A binder for the DUF4168 domain-containing protein from Flavobacteriaceae faces a chemically mixed site. The target's helices present aromatic and aliphatic side chains among arginines, lysines and polar amides, so a partner has to cover nonpolar surface while accommodating the charged and hydrogen-bonding groups beside it.

The target sequence is: MKKIVLAVLFMLTATVTFGQNKWQQKKIDYFVEAAAKEFKLDKKQTNKLLKVRATYFLEYMEIVKKAKSGAITPEEKKSQINAHNQKFNANLKAITGTDNVQPFLVRMRDELKNVK

The starting binder, a helical miniprotein of 64 residues, is: SKQEEEKRILEEMIEELERIVEVVRKEAERSGSKRLAKILKALEEQLMILYFVKWDLFIVMQNQ

In silico complex, binder last:
């Protein structure tokens, strides 16, 4: 009973912290705005990418947490992160309508380091 | 490769920061210090930034 309440409070606290963290929102907004310009996304595509980018980061962090707690092995962590990242890349290609997303992703890796 | 070297550097930075965060967390809990609690929050934000940066690097590596 107490453990279930603590787990729920932790999840709610983590969710609120991520949703209120200004640096995370700035990095997500930068990526989505840059993609909208690069790939000429309309409003619907842009909103979908915003949700996908934010959701996939939270899911990535859940995999990291499971590995740190010992709930999954290092091999399971590597496999789950690989599959997760492949799914993100597939969603990006589907939203943008192009398979040629690598130059954009390389540019974002470098530019996002400077976004605060 | 350059990307593999960036990954190693990020992993080392994350591991060092994780150790520092744990030390500061334990001392903040032990002492009840408001100053250490503020420092802890700032360190945890930096750690989350490094996880975000590593995620972007890993996405780039998956597309090669």
């Amino acid at each position: 009973m107490k453990k279930i309440v603590l787990a729920v409070l932790f999840m709610l606290t983590a969710t609120v912290t991520f949703g209120q963290n200004k640096w995370q929102q700035k990095k997500i907004d930068y990526f989505v705005e840059a993609a909208a310009k690069e790939f000429k996304l309309d409003k619907k595509q842009t909103n979908k990418l915003l949700k996908v980018r934010a959701t996939y980061f939270l899911e990535y962090m859940e995999i990291v947490k499971k590995a740190k707690s010992g709930a999954i092995t290092p091999e399971e962590k590597k496999s789950q992160i690989n599959a997760h990242n492949q799914k993100f890349n597939a969603n990006l290609k589907a939203i943008t309508g192009t398979d040629n997303v690598q130059p954009f992703l390389v540019r974002m890796r470098d530019e996002l380091k400077n976004v605060k | 490769s350059k990307q593999e070297e960036e990954k190693r550097i990020l992993e080392e930075m994350i591991e060092e920061l994780e150790r520092i965060v744990e030390v500061v967390r334990k001392e903040a809990e032990r002492s009840g210090s408001k100053r250490l609690a503020k420092i802890l929050k700032a360190l945890e934000e930096q750690l989350m930034i490094l996880y975000f940066v590593k995620w972007d690097l890993f996405i780039v590596m998956q597309n090669q």

All structures and binding effects described here are predicted by computation, and none is measured. The binder meets the target mainly through its second helix, while E6 and E18 on its first helix form salt bridges. Each design is built on and compared with the template, meaning the best sequence so far, initially the starting binder.

If I49L is made in this binder, predicted binding stays about the same. Isoleucine 49, on the second helix, rests against target W23, and leucine keeps that contact while also reaching target K27. The two isomers seem to serve equally well, and the template keeps I49.

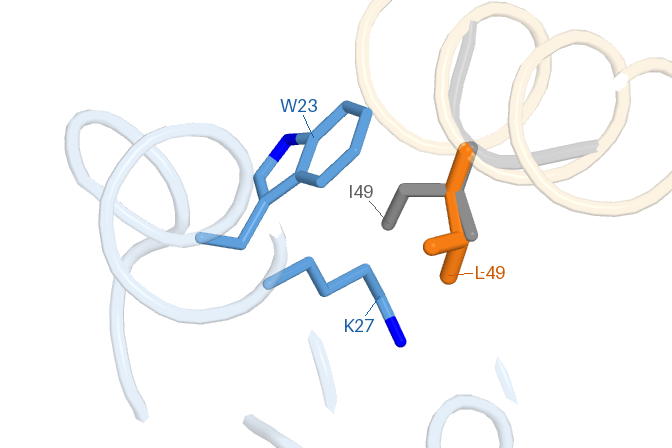
I49L beside target W23 and K27, with the old side chain in gray, the new one in orange and target residues in blue. Only one of the repeated predictions is pictured each time, with dashes for its possible hydrogen bonds; the text follows the consensus of the predictions, so the two can differ.

In the I49T variant, predicted recognition of the target is poorer than in the template. The design cannot be placed reliably on the target, so its contacts are unknown. Threonine is shorter than isoleucine or leucine and probably offers too little hydrocarbon to the ring of target W23.

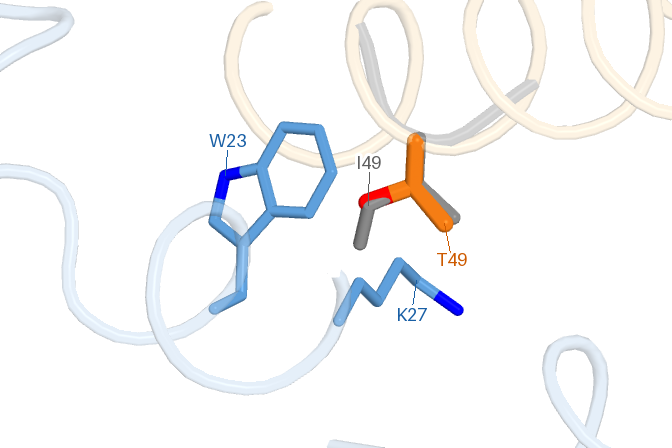
I49T, overlaid on the template's pose, near target W23 and K27.

In this model, D56I appears to leave the binder far worse at binding the target. Aspartate 56, on the second helix, forms a salt bridge with target R53, whereas the isoleucine design finds no dependable binding arrangement. A likely reason is that the arginine is left without its countercharge.

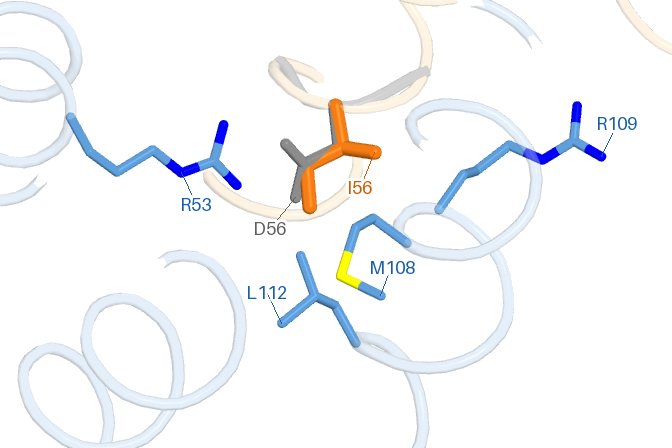
D56I, overlaid on the template's pose, among target R53, M108, R109 and L112.

With E45D, computed binding is essentially unchanged. Glutamate 45, on the second helix, only grazes target N21 and W23, and aspartate still brushes W23. Shortening so peripheral a side chain while keeping its charge seems to matter little, and E45 stays.

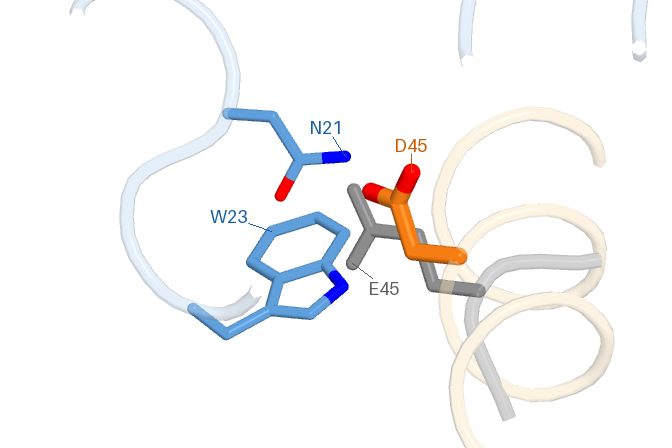
E45D with target N21 and W23.

The I59H/Q62Y variant is predicted to recognize the target less well than the template does. Near the end of the second helix, I59 lies against target N85, F88 and L105, and Q62 against target N82. The double mutant has no trustworthy placement. Histidine may suit the largely nonpolar surroundings of position 59 poorly, but the effects of the two mutations cannot be separated.

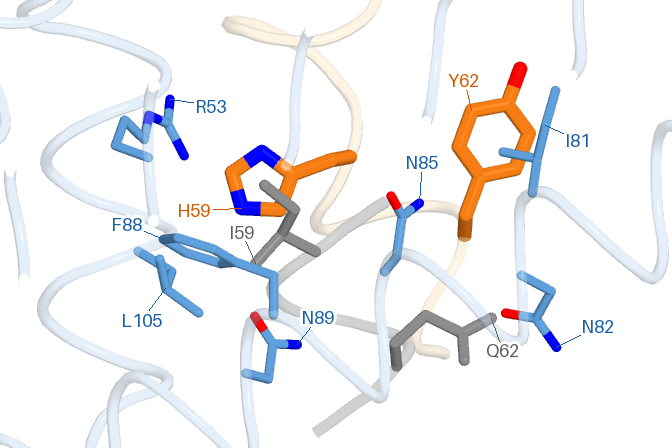
I59H/Q62Y with nearby target residues, including N82, N85, F88 and L105.

In the model, V53E appears to make the binder better at binding the target. Valine 53, on the second helix, sits against target K113, while glutamate makes only glancing contact with target R109. Elsewhere, binder N63 trades its hydrogen bond to target N89 for contact with L105. These contacts do not clearly explain the gain, although an acid plausibly suits such a basic neighborhood. V53E enters the template.

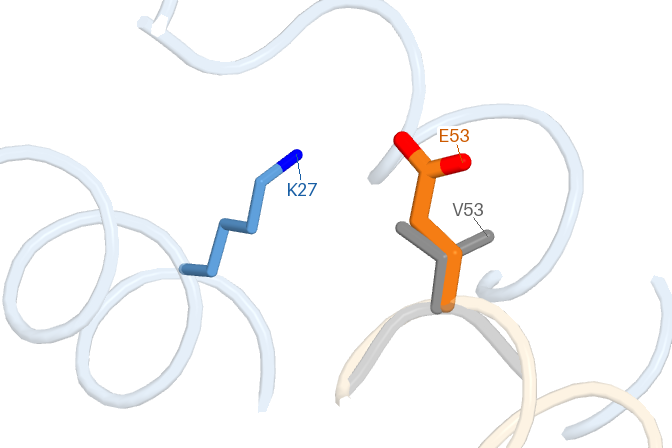
V53E shown with target K27.

If Q3F/I49K is added, predicted binding goes up again. On the first helix, Q3 has no persistent target contact, and phenylalanine merely skims target V106. Binder I49 only brushes target K27 in this template, whereas lysine lies against W23, perhaps using its long methylene chain to cover the ring. Binder E53 also gains packing and a salt bridge with target K113. This design alone cannot apportion the credit, and both mutations are carried forward.

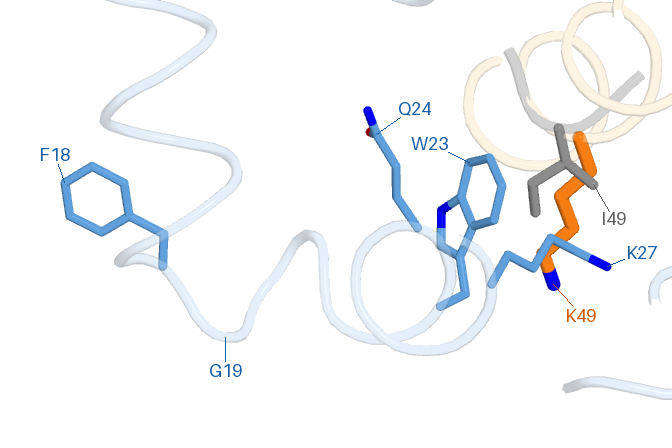
The I49K mutation of Q3F/I49K, with target residues including W23, Q24 and K27.

In the F52I variant, computed recognition falls below that of the template. From the second helix, F52 spans target W23, K27, I28, R53 and F57, of which isoleucine retains only W23 and F57. Binder M48 also loses target F57 and the E53 salt bridge disappears, although binder D56 gains contact with target R109. The broad ring apparently fills a space that a smaller, branched side chain cannot.

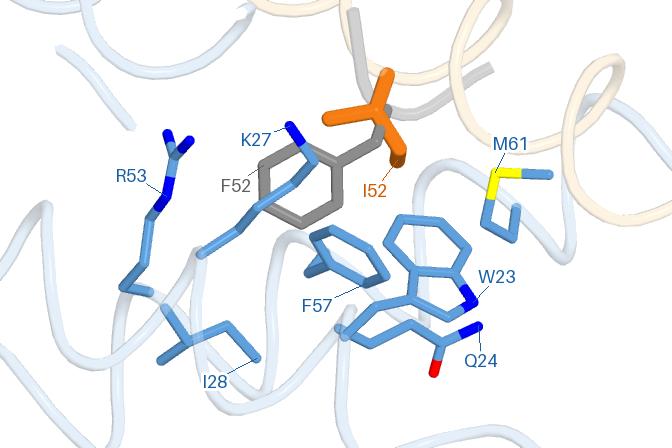
F52I among target residues including W23, K27, I28, R53 and F57.

As modelled, L47F leaves the binder worse at binding the target. Neither leucine nor phenylalanine makes a lasting target contact from this second-helix position, so the contacts do not account for the loss. The template keeps L47.

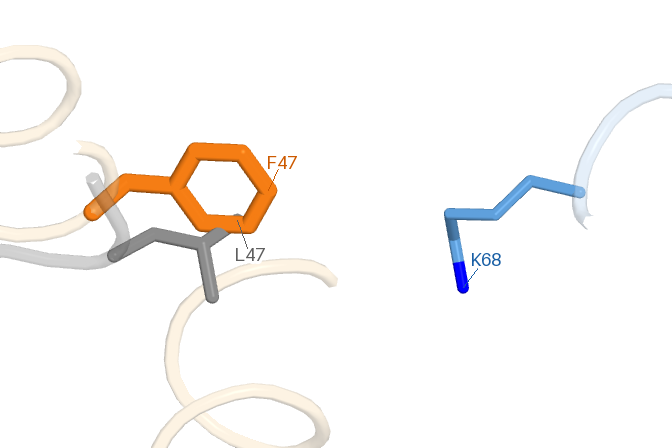
L47F shown with target K68.

If the reversion F3Q is made, predicted binding stays put. The faint contact with target V106 goes, as does a close approach between the like charges of binder K54 and target K77. Because this design keeps K49 without F3, it points to I49K as the source of the earlier joint gain. The template nevertheless retains F3.

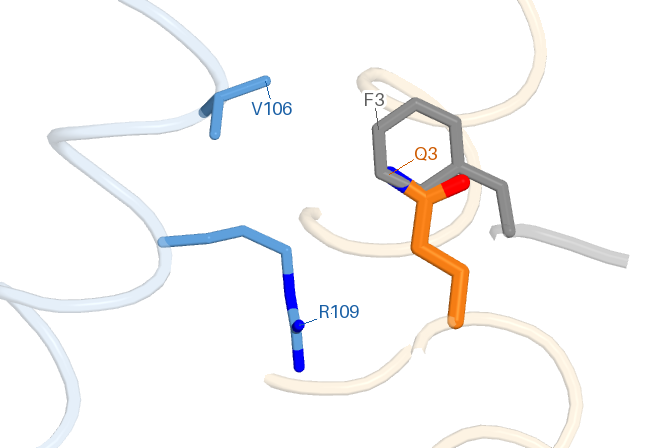
F3Q with target V106 and R109.

In the V60W variant, recognition is predicted to be far poorer than in the template. Valine 60, late in the second helix, nestles against target L105, V106 and R109, and a backbone hydrogen bond links it to target Q102. With tryptophan, no convincing complex emerges. The indole is probably too large for a spot where the two proteins approach so closely.

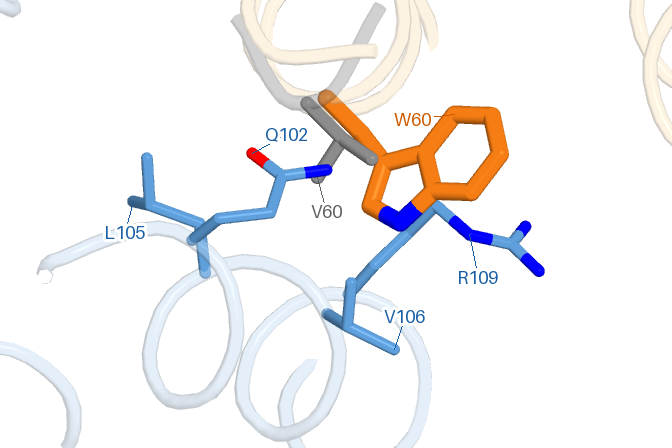
V60W with target Q102, L105, V106 and R109.

In this model, E6Y/L57F appears to weaken binding greatly. Binder E6 forms salt bridges with target R109 and K113, whereas tyrosine simply leans on K113. At position 57 on the second helix, both leucine and phenylalanine contact target R109. Binder F3 gains contact with that arginine, but E53 loses its salt bridge to K113. Lost charge pairing is a plausible cause, although neither mutation is tested alone.

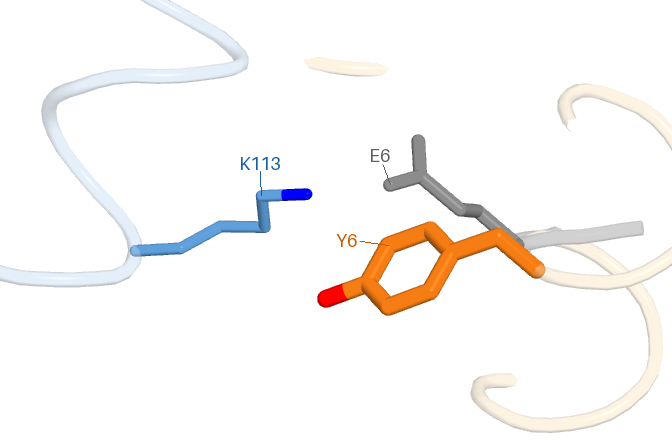
The E6Y mutation of E6Y/L57F, beside target K113.

If F58Q is made, predicted binding rises sharply. Phenylalanine 58, on the second helix, rests on target I81 in the template. Glutamine instead lies against target Y60 and forms a hydrogen bond with it. An amide can pair with a tyrosine hydroxyl as a phenyl ring cannot, which may explain the preference for a polar residue here. F58Q joins Q3F, I49K and V53E in the template.

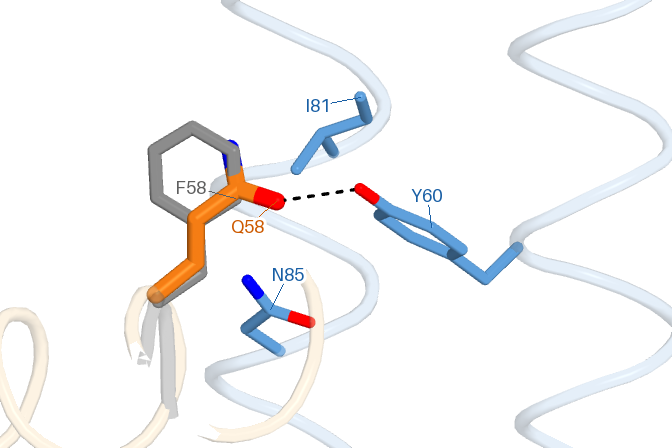
F58Q with target Y60, I81 and N85.

In the I59K variant, computed recognition is far poorer than in the new template. Isoleucine fits against target N85, F88 and L105, while the lysine design cannot be positioned with any certainty. Burying a charge beside phenylalanine and leucine is likely to be costly. This agrees with the I59H/Q62Y result and suggests that position 59 needs a nonpolar side chain.

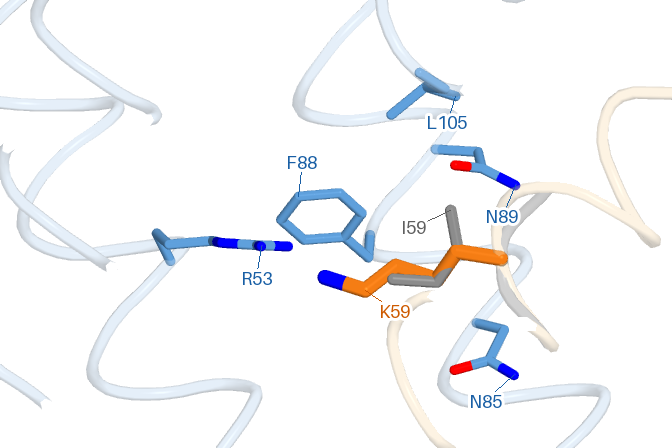
I59K, overlaid on the template's pose, among target R53, N85, F88, N89 and L105.

In the model, W55E appears to leave the binder worse at binding the target. Tryptophan 55, on the second helix, contacts target R53, Y56, F57, Y60 and F88 and hydrogen-bonds to N85. Glutamate keeps Y56, F57 and Y60, forms a salt bridge with R53 and hydrogen-bonds to the F57 backbone, but gives up F88 and N85. Nearby, binder I59 gains target Y56 and a backbone hydrogen bond with N89 while losing N85, binder N63 bonds to target K93, and binder Q58 no longer packs against Y60. The new interactions apparently do not replace a large ring in an aromatic pocket.

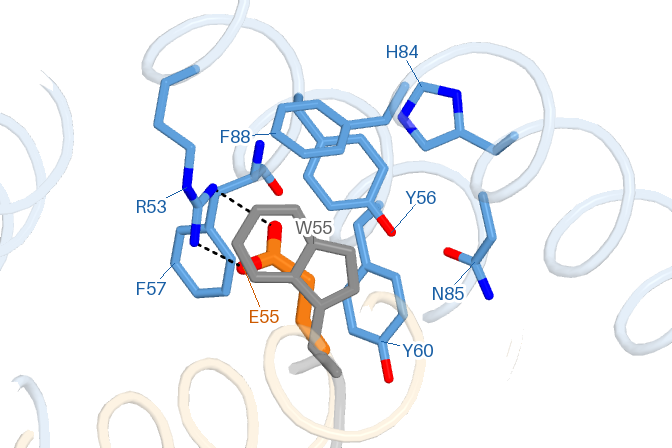
W55E among target residues including R53, Y56, F57, Y60, N85 and F88.

With M48L, predicted binding holds roughly level. Methionine 48, on the second helix, touches target W23, F57 and M61, and leucine keeps W23 and M61. Either hydrophobic side chain seems adequate, and M48 remains.

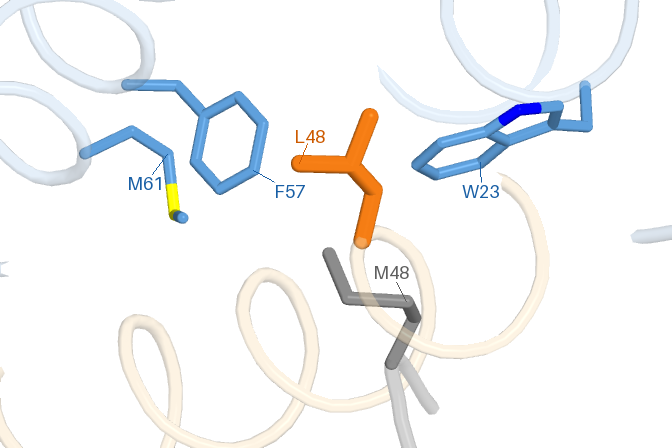
M48L with target W23, F57 and M61.

In the D56Y variant, predicted recognition is poorer than in the template. Tyrosine gives up the salt bridge to target R53 for contacts with target F31, L105, M108, R109 and L112 and a hydrogen bond to the L105 backbone. Meanwhile, binder F52, Q58 and V60 lose their packing against target I28, Y60 and V106, respectively. Together with D56I, this suggests that pairing with the arginine is worth more here than added nonpolar contact.

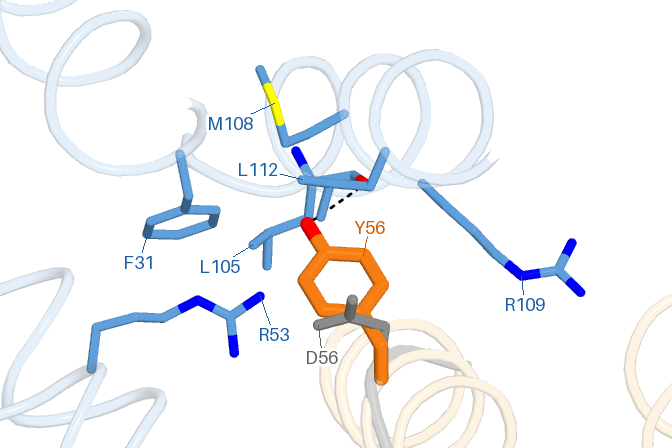
D56Y with target F31, R53, L105, M108, R109 and L112.

The best design of the series is Q3F/I49K/V53E/F58Q, which is predicted to bind far better than the starting binder and has a confidently modelled interface.

Its sequence is: SKFEEEKRILEEMIEELERIVEVVRKEAERSGSKRLAKILKALEEQLMKLYFEKWDLQIVMQNQ

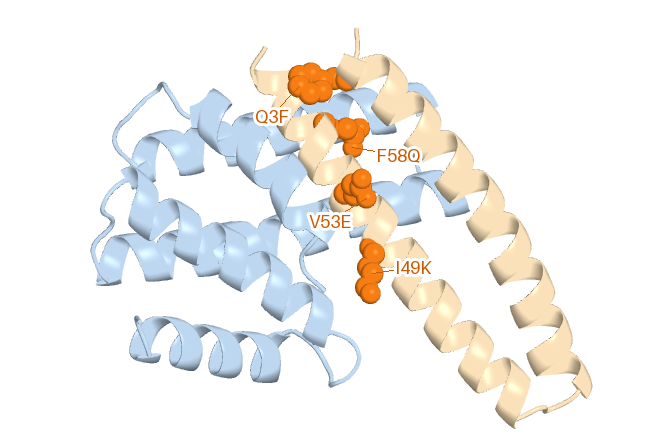
The whole final complex, with the target in pale blue, the binder in pale orange and the Q3F/I49K/V53E/F58Q side chains as orange spheres.

For this target, the predictions favor a helix with a nonpolar center and well-placed polar partners around it. Large aromatic side chains at binder positions 52 and 55 cover the surface running from target W23 through F57 to F88, while aliphatic I59 and compact V60 fit around target L105. Acids are favored opposite the basic residues: binder D56 for target R53, E53 for K113 and, less certainly, E6 for R109. Glutamine is preferred to phenylalanine at binder position 58, where it bonds to target Y60, and lysine does best at position 49, beside target W23. Binder positions 3, 45 and 48 tolerate the substitutions tried.

The predictions argue against trading interfacial acids for hydrophobic residues, removing the rings at binder positions 52 or 55, placing a positive charge at 59, adding bulk at 60 or 47, and putting a short polar residue at 49.